# Mutating a minibinder against toxin CcdB

The target was toxin CcdB from Acetobacteraceae.

Target sequence: MARLDVYPMPGKRRAGYVVDVQAELLSKLATRMVVPLIPASDAPPPISELNPIIEIQDVPHVFLTQALASIPVSELRKPICSIDTHHDSITRALDVLFVGF

Starting minibinder sequence: SSPYEDAVAAAVKKVMPNEPDPERIARRFMRLYEPVERQSFFEQKNPAEFEGLHLALMLERMTGKPPPAEIIEALIKRLREIAAS

In silico complex, binder last:
């Protein structure tokens, strides 16, 4: 698993995906940090640069930075794609959250 | 300050030894962490790991590089000890 890999949403209750945003920490930890990608039709209104829009399989999704979480590694089975091409906008979103500018 | 905040500040000081006010950074982290924990899409079954990994990501954004893994692992262990007492 690599940073910015996209996985199906764990469980069955919500459409969307999760994005691995874990720094390259030791793989011995039981969990990884993820950010939800929610279909734009189901998401709260995006907040400027905090919530960039990313298309997954031609469907716009909101990168919901403020909802970052850790989840068990066992729930991250098979990535469907990488959004490494969105590295700059994702980095900017994390900066807005943690640094504020 | 709480034992959680103190543990966070100690980790910040180790990652950013030249920072004049690591306690201020720890307080900012605690303010950011608290709303995320309450509004998470996912139940946090390992809250010490979430806290440690959340700080690791924050420190990476602040410094431009991931913090040393051993500092984050030591923080996670300390947070578990605090939670168990």
């Amino acid at each position: 698993m690599a940073r910015l890999d996209v996985y199906p949403m764990p469980g069955k209750r919500r459409a969307g995906y999760v994005v691995d945003v874990q720094a390259e920490l030791l793989s011995k930890l039981a969990t990884r940090m993820v950010v939800p990608l929610i279909p734009a039709s189901d998401a709260p209104p995006p907040i400027s640069e905090l919530n960039p829009i990313i298309e997954i399989q031609d469907v716009p999704h909101v990168f919901l930075t403020q909802a970052l979480a850790s989840i068990p590694v066992s729930e991250l089975r098979k990535p469907i794609c990488s959004i490494d091409t969105h590295h700059d906008s994702i980095t900017r979103a994390l900066d807005v959250l943690f640094v504020g500018f | 300050s709480s034992p959680y905040e103190d543990a966070v500040a100690a980790a910040v000081k180790k990652v950013m030894p030249n920072e004049p006010d690591p306690e201020r950074i720890a307080r900012r982290f605690m303010r950011l962490y608290e709303p995320v924990e309450r509004q998470s899409f996912f139940e946090q079954k390992n809250p010490a790991e979430f806290e440690g990994l959340h700080l690791a990501l924050m420190l990476e954004r602040m410094t431009g590089k991931p913090p040393p893994a051993e500092i984050i692992e030591a923080l996670i262990k300390r947070l578990r000890e605090i939670a168990a007492s």

All structures and changes in binding described here were predicted by computer, and none was measured.

## Candidate 1: F41L

Phe41, in a binder loop, rested against the target's Arg14, Pro36, Ile38, Leu64 and Ala67. Replacing it with leucine had a positive predicted effect, and this candidate became the parent, the design on which further mutations were made.

Leu41 kept only the contacts with Pro36 and Ile38. A smaller hydrophobic side chain may have settled more comfortably on this patch, although the contacts alone did not explain the gain.

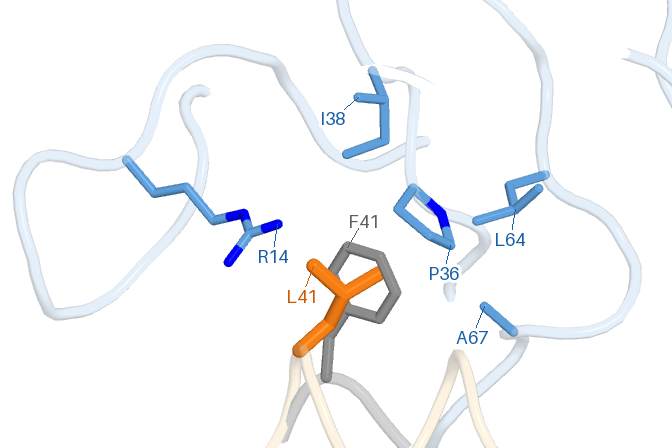
F41L, with the old side chain in gray, the new one in orange, and target residues Arg14, Pro36, Ile38, Leu64 and Ala67 in blue. Each close-up shows one of several predicted models, with close polar atoms joined by dashes; only those that persist from model to model count as bonds in the text.

## Candidate 2: F50Y

In the binder's third helix, Phe50 lay against Met33, Ala69 and Ser70 of the target. Tyrosine here was expected to reduce affinity sharply, and the mutation was dropped.

No reliable bound arrangement emerged. Tyrosine adds only a hydroxyl, so the site probably lacked either the room or a hydrogen-bond partner for that group.

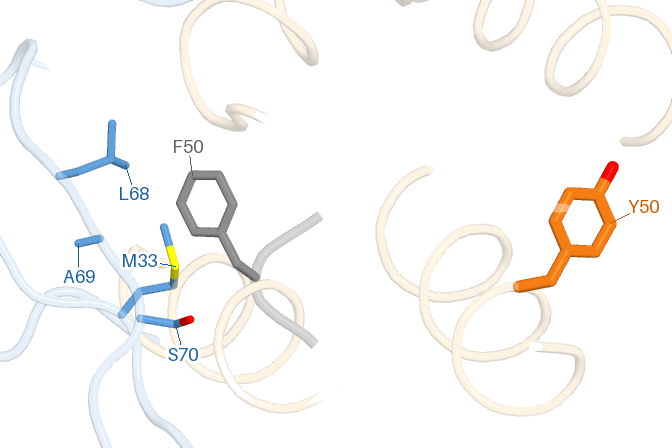
F50Y overlaid on the parent's pose, with target residues Met33, Leu68, Ala69 and Ser70.

## Candidate 3: P35Q

Pro35, in the binder's second helix, touched the target's Gln66. The change to glutamine was expected to enhance affinity, and it joined F41L in the parent.

Gln35 made no lasting contact itself, but binder residues Leu32, Gln39 and Phe50 gained contacts with the target's Leu97, Gln66 and Leu68, respectively. Proline tends to distort helices, so removing it may have let the surrounding interface fit more closely.

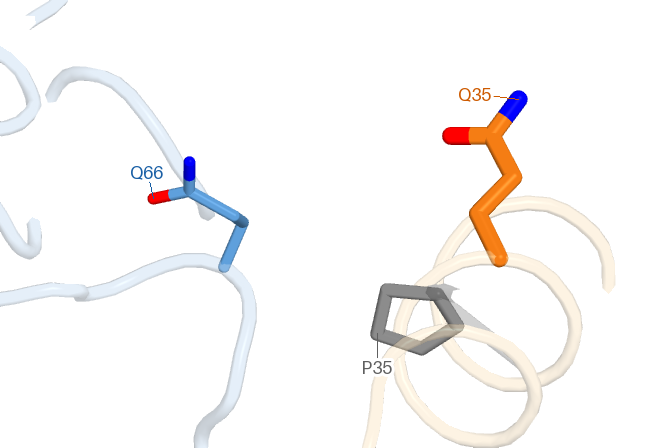
P35Q beside the target's Gln66.

## Candidate 4: K45M

The binder's loop residue Lys45 only grazed the target's Glu75. With methionine in its place, the predicted effect was strongly negative, and the parent stood.

The candidate could not be placed on the target with confidence. Losing a positive charge near Glu75, or exposing a greasy side chain, might have contributed, but so faint a contact hardly explained so large a drop.

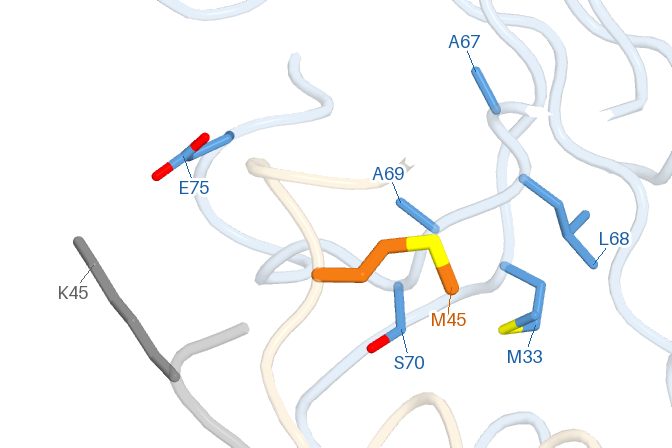
K45M superimposed on the parent's pose, with target residues including Ala69, Ser70 and Glu75.

## Candidate 5: L53F

Leu53, on the binder's third helix, sat among the target's Gln22, Leu26, Leu29 and Met33. Phenylalanine had a large negative predicted effect and was not kept.

The ring retained those neighbors and added the target's Thr31. However, binder Gln44 traded its side-chain hydrogen bond with target Ser70 for simple packing, and binder Leu57 lost touch with target Leu68. The extra bulk probably disturbed an already snug fit.

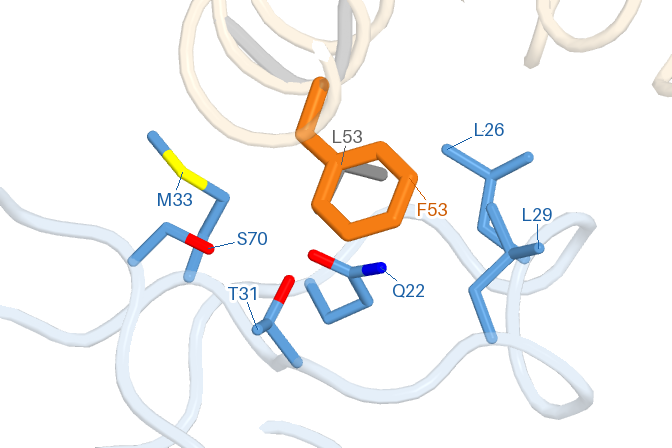
L53F among target residues Gln22, Leu26, Leu29, Thr31, Met33 and Ser70.

## Candidate 6: H54M

Next along that helix, the binder's His54 contacted target residues Met33, Leu68 and Phe98. The predicted effect of methionine was positive, so the parent now carried F41L, P35Q and H54M.

Met54 touched only Phe98, and the contact between binder Leu57 and target Leu68 disappeared. A flexible, nonpolar side chain plausibly suited these oily surroundings better than histidine, whose polar ring is costly to remove from water.

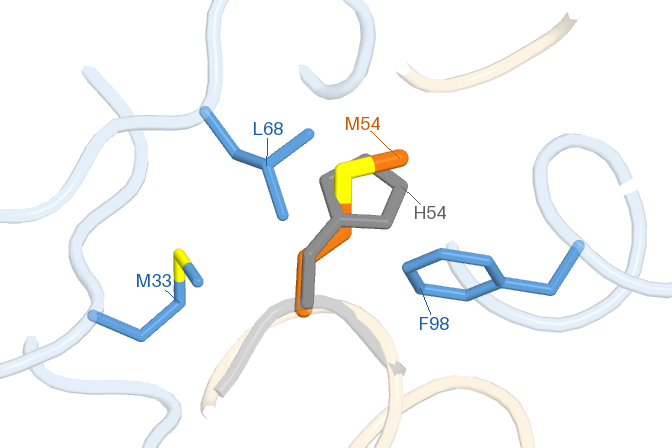
H54M with the target's Met33, Leu68 and Phe98.

## Candidate 7: Q39N

Gln39, in the binder's second helix, leaned on the target's Gln66. Shortening it to asparagine left predicted affinity about the same, and the parent was retained.

Asn39 packed against target Gln66 and Ala67 and formed a hydrogen bond to the Gln66 backbone. That bond may have merely replaced one with water, bringing little net benefit.

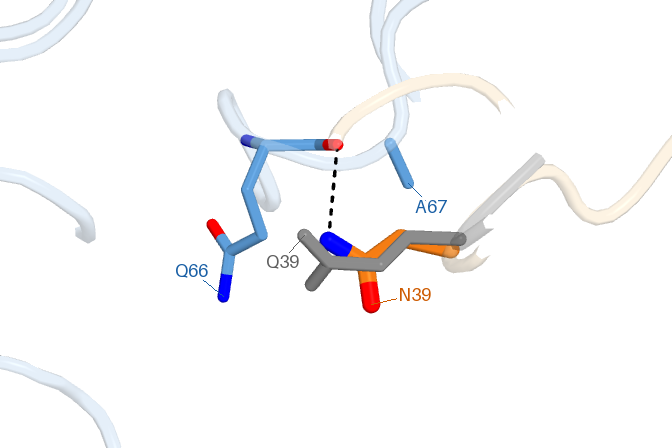
Q39N next to target residues Gln66 and Ala67.

## Candidate 8: D6E

Asp6, on the binder's first helix, had no persistent contact with CcdB. Glutamate was predicted to be roughly neutral and was not adopted.

Glu6 did not engage the target either. Keeping the same charge away from the interface presumably changed little.

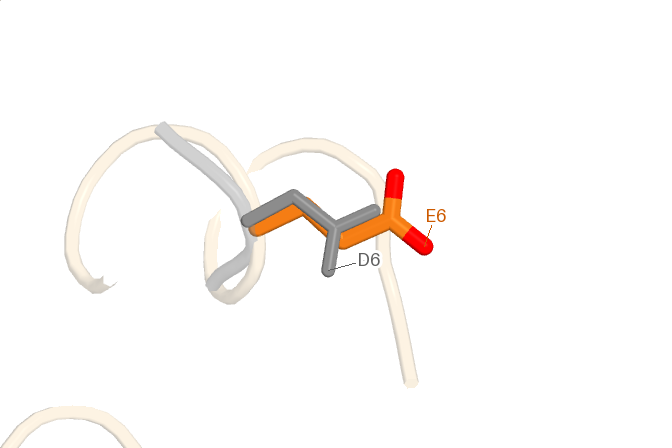
D6E, with no target residue near enough to show.

## Candidate 9: F50L

In the current parent, the binder's Phe50 touched the target's Met33, Leu68, Ala69 and Ser70. A leucine here was expected to reduce affinity, so phenylalanine stayed.

Leu50 no longer reached Leu68, though it held the other contacts. Together with the tyrosine result, this suggested a site matched to phenylalanine, with leucine underfilling it and a hydroxyl poorly tolerated.

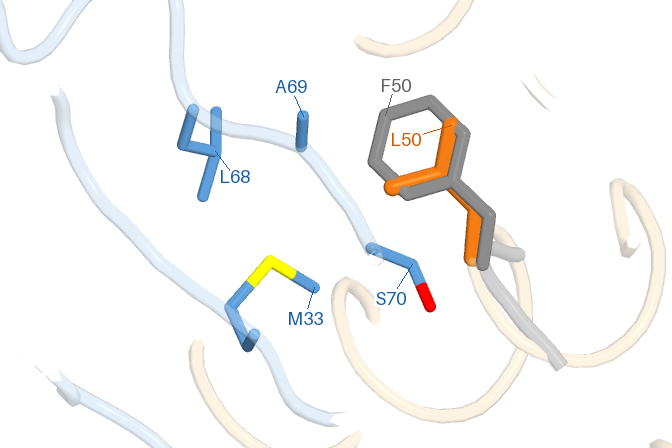
F50L against target residues Met33, Leu68, Ala69 and Ser70.

## Candidate 10: L57F

From the binder's third helix, Leu57 met the target's Leu94 and Phe98. Swapping in phenylalanine gave a negative predicted effect, and the candidate was set aside.

Phe57 kept Phe98 but left Leu94 for the target's Val21, Gln22 and Met33. Binder Glu60 lost its salt bridge to target Arg3, and binder Arg61 came away from Leu94. The ring may have been too bulky to fit without shifting its neighbors.

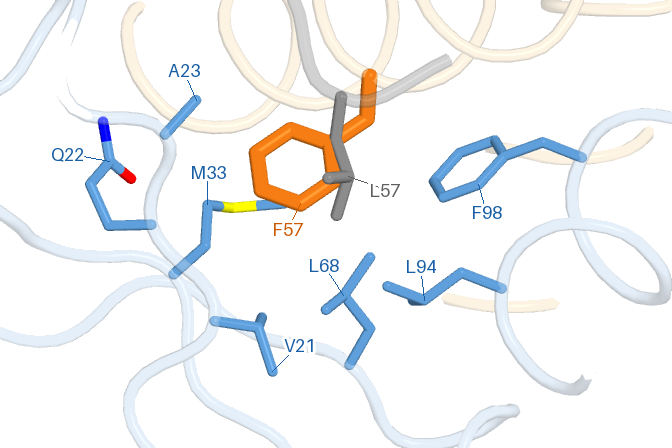
L57F with target residues including Val21, Gln22, Met33, Leu94 and Phe98.

## Candidate 11: F42L

Phe42, in the binder's loop, covered the target's Met9, Pro10, Val18, Ala69 and Ile71. Expected affinity hardly moved with leucine, and the parent was unchanged.

Leu42 held on to just Ala69 and Ile71. Those may have been the contacts that mattered most, with the ring's longer reach adding little.

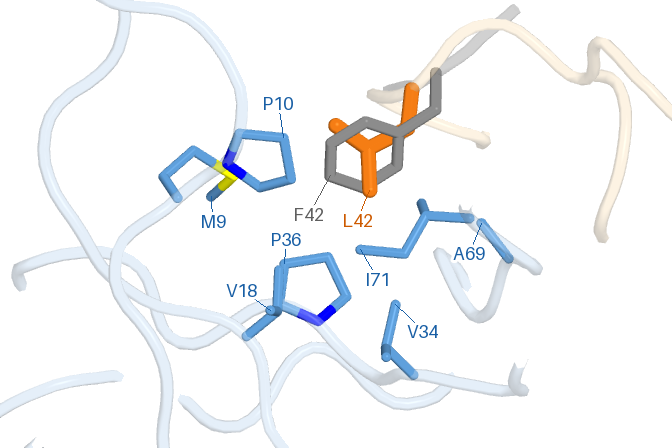
F42L with target residues including Met9, Pro10, Val18, Ala69 and Ile71.

## Candidate 12: E60D

Glu60, on the binder's third helix, formed a salt bridge with the target's Arg3. The shorter aspartate had no appreciable predicted effect and was not carried forward.

Asp60 had no stable target partner, while binder Pro66 picked up a contact with target Ala23. Either the salt bridge was worth little, as is common on protein surfaces, or the new packing offset its loss.

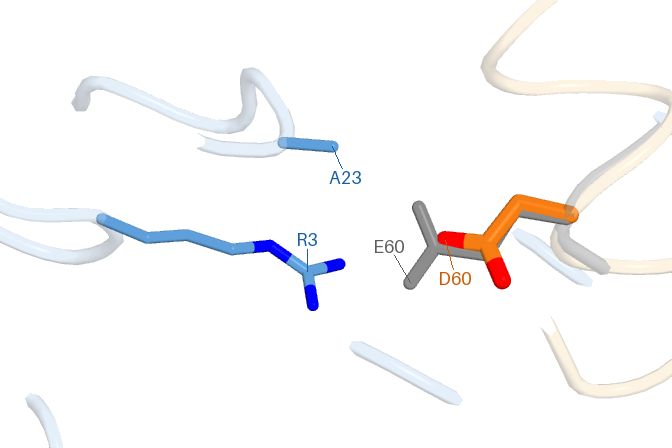
E60D with the target's Arg3 and Ala23.

## Candidate 13: L57I

The binder's Leu57, in contact with target Leu94 and Phe98, was changed to its isomer isoleucine. Predicted affinity was about level with that of the parent, which stayed in place.

Ile57 kept Phe98 and exchanged Leu94 for the target's Met33. A hydrophobic side chain of the same size could apparently serve equally well with somewhat different neighbors.

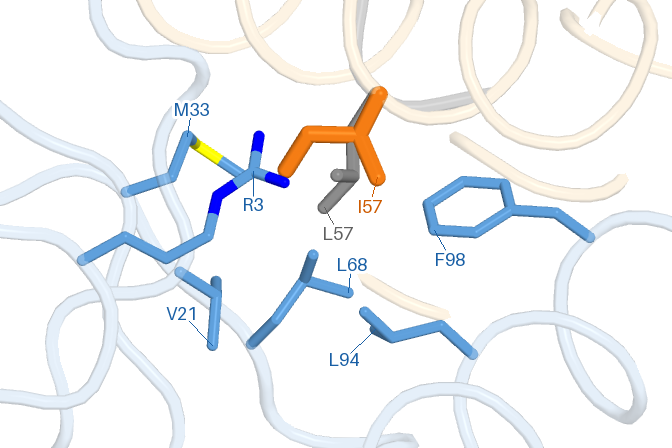
L57I near target residues including Met33, Leu94 and Phe98.

## Candidate 14: L57V

Valine next replaced the binder's Leu57 beside target Leu94 and Phe98. This mutation was expected to reduce affinity and was discarded.

Val57 touched only Phe98, and binder Pro66 lost contact with target Leu25. Unlike isoleucine, valine found no substitute for Leu94. The series pointed to a preferred size, with valine too small and phenylalanine too large.

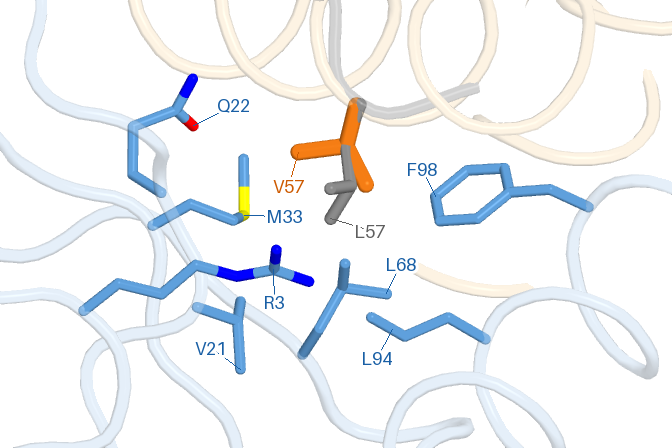
L57V amid target residues including Met33, Leu68, Leu94 and Phe98.

## Candidate 15: R61E

Arg61, in the binder's third helix, lay against the target's Leu94 and formed a salt bridge with its Asp95. When glutamate reversed the charge, the predicted effect was negative, and arginine was retained.

Glu61 packed against target Leu94 and Phe98 but placed a negative charge near Asp95. Binder Glu49 also lost its packing against target Ala30. Turning attraction into repulsion was the likeliest cause.

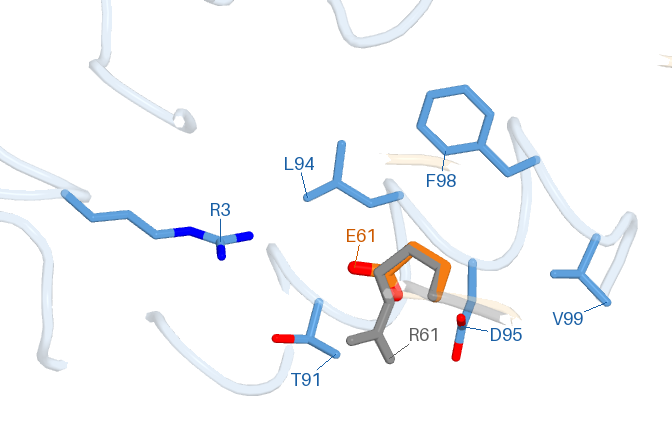
R61E with target residues including Leu94, Asp95 and Phe98.

## Candidate 16: L32I

On the binder's second helix, Leu32 touched the target's Leu97 and Phe98. Isoleucine made essentially no difference to expected affinity, so the parent kept leucine.

Ile32 preserved those contacts, and binder Val36 also reached Leu97. This patch seemed indifferent to where the side chain branched.

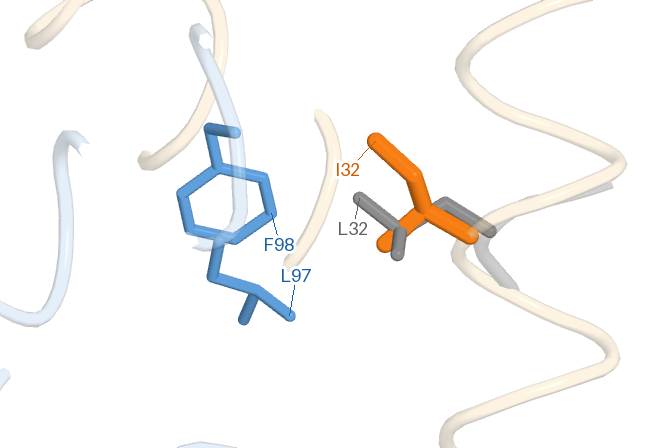
L32I against the target's Leu97 and Phe98.

## Candidate 17: L41I

By this stage, Leu41 in the binder's loop contacted only the target's Pro36. The predicted effect of isoleucine was neutral, and it was not taken up.

Ile41 touched target Met9 as well as Pro36, and its backbone formed a hydrogen bond with target Arg13. The contacts did not reveal why these additions brought no gain.

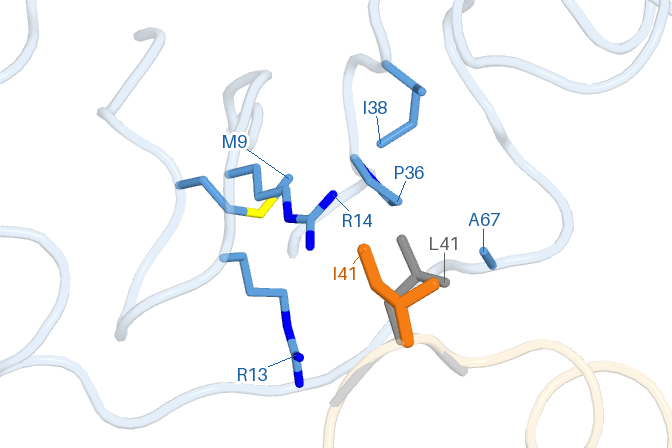
L41I with target residues including Met9, Arg13 and Pro36.

## Candidate 18: A69L

The binder's own Ala69, in its fourth helix, just brushed the target's Leu25 and Leu26. Enlarging it to leucine was expected neither to enhance nor to reduce affinity, and the parent remained.

Leu69 packed against target Leu26 and Lys28, and binder Glu73 gained a salt bridge to Lys28. Meanwhile, binder Ile72 lost its contact with Leu26, so gains and losses may have canceled.

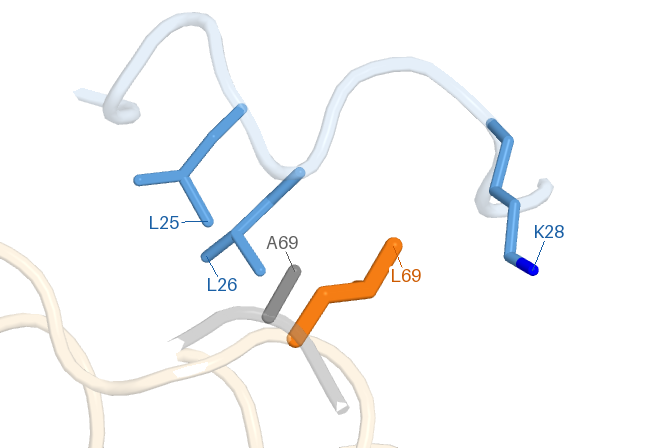
A69L beside target residues Leu25, Leu26 and Lys28.

## The final design: P35Q, F41L and H54M

Candidate 6 was the best design overall. Its modeled interface was a confident one, and its three mutations together were expected to enhance affinity greatly over the starting design.

Final sequence: SSPYEDAVAAAVKKVMPNEPDPERIARRFMRLYEQVERQSLFEQKNPAEFEGLMLALMLERMTGKPPPAEIIEALIKRLREIAAS

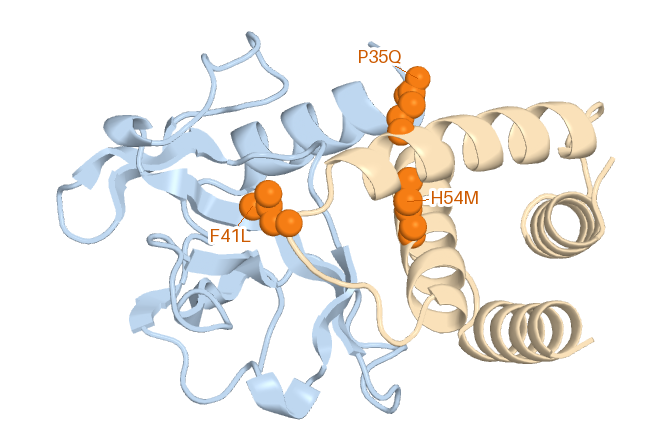
The final complex, with the target in pale blue, the binder in pale orange, and the P35Q, F41L and H54M side chains as orange spheres.

## What CcdB wants from a binder

The predictions favored a closely fitted hydrophobic face on the binder's third helix, set against the target's Leu26, Leu29, Met33, Leu68, Leu94 and Phe98. The preferred binder residues were phenylalanine at 50, leucine at 53, methionine at 54, and leucine or isoleucine at 57. Beside them, arginine at 61 complemented the target's Asp95.

Elsewhere on the binder, they favored glutamine over proline at 35, leucine or isoleucine over phenylalanine at 41, and lysine over methionine at 45. Positions 32, 39, 42, 60 and 69 tolerated the substitutions tried. Modeled hydrogen bonds linked binder Arg28 to the target backbone at Phe98 and Val99, binder Gln44 to target Ser70, and binder Glu49 to target Ala30 and Thr31, although these positions were never mutated.

The changes to avoid, by these predictions, were aromatic rings at binder positions 53 and 57, an added hydroxyl at 50, undersized side chains at 50 and 57, and a negative charge facing the target's Asp95. Suitable size and polarity were better guides to predicted affinity than extra contacts.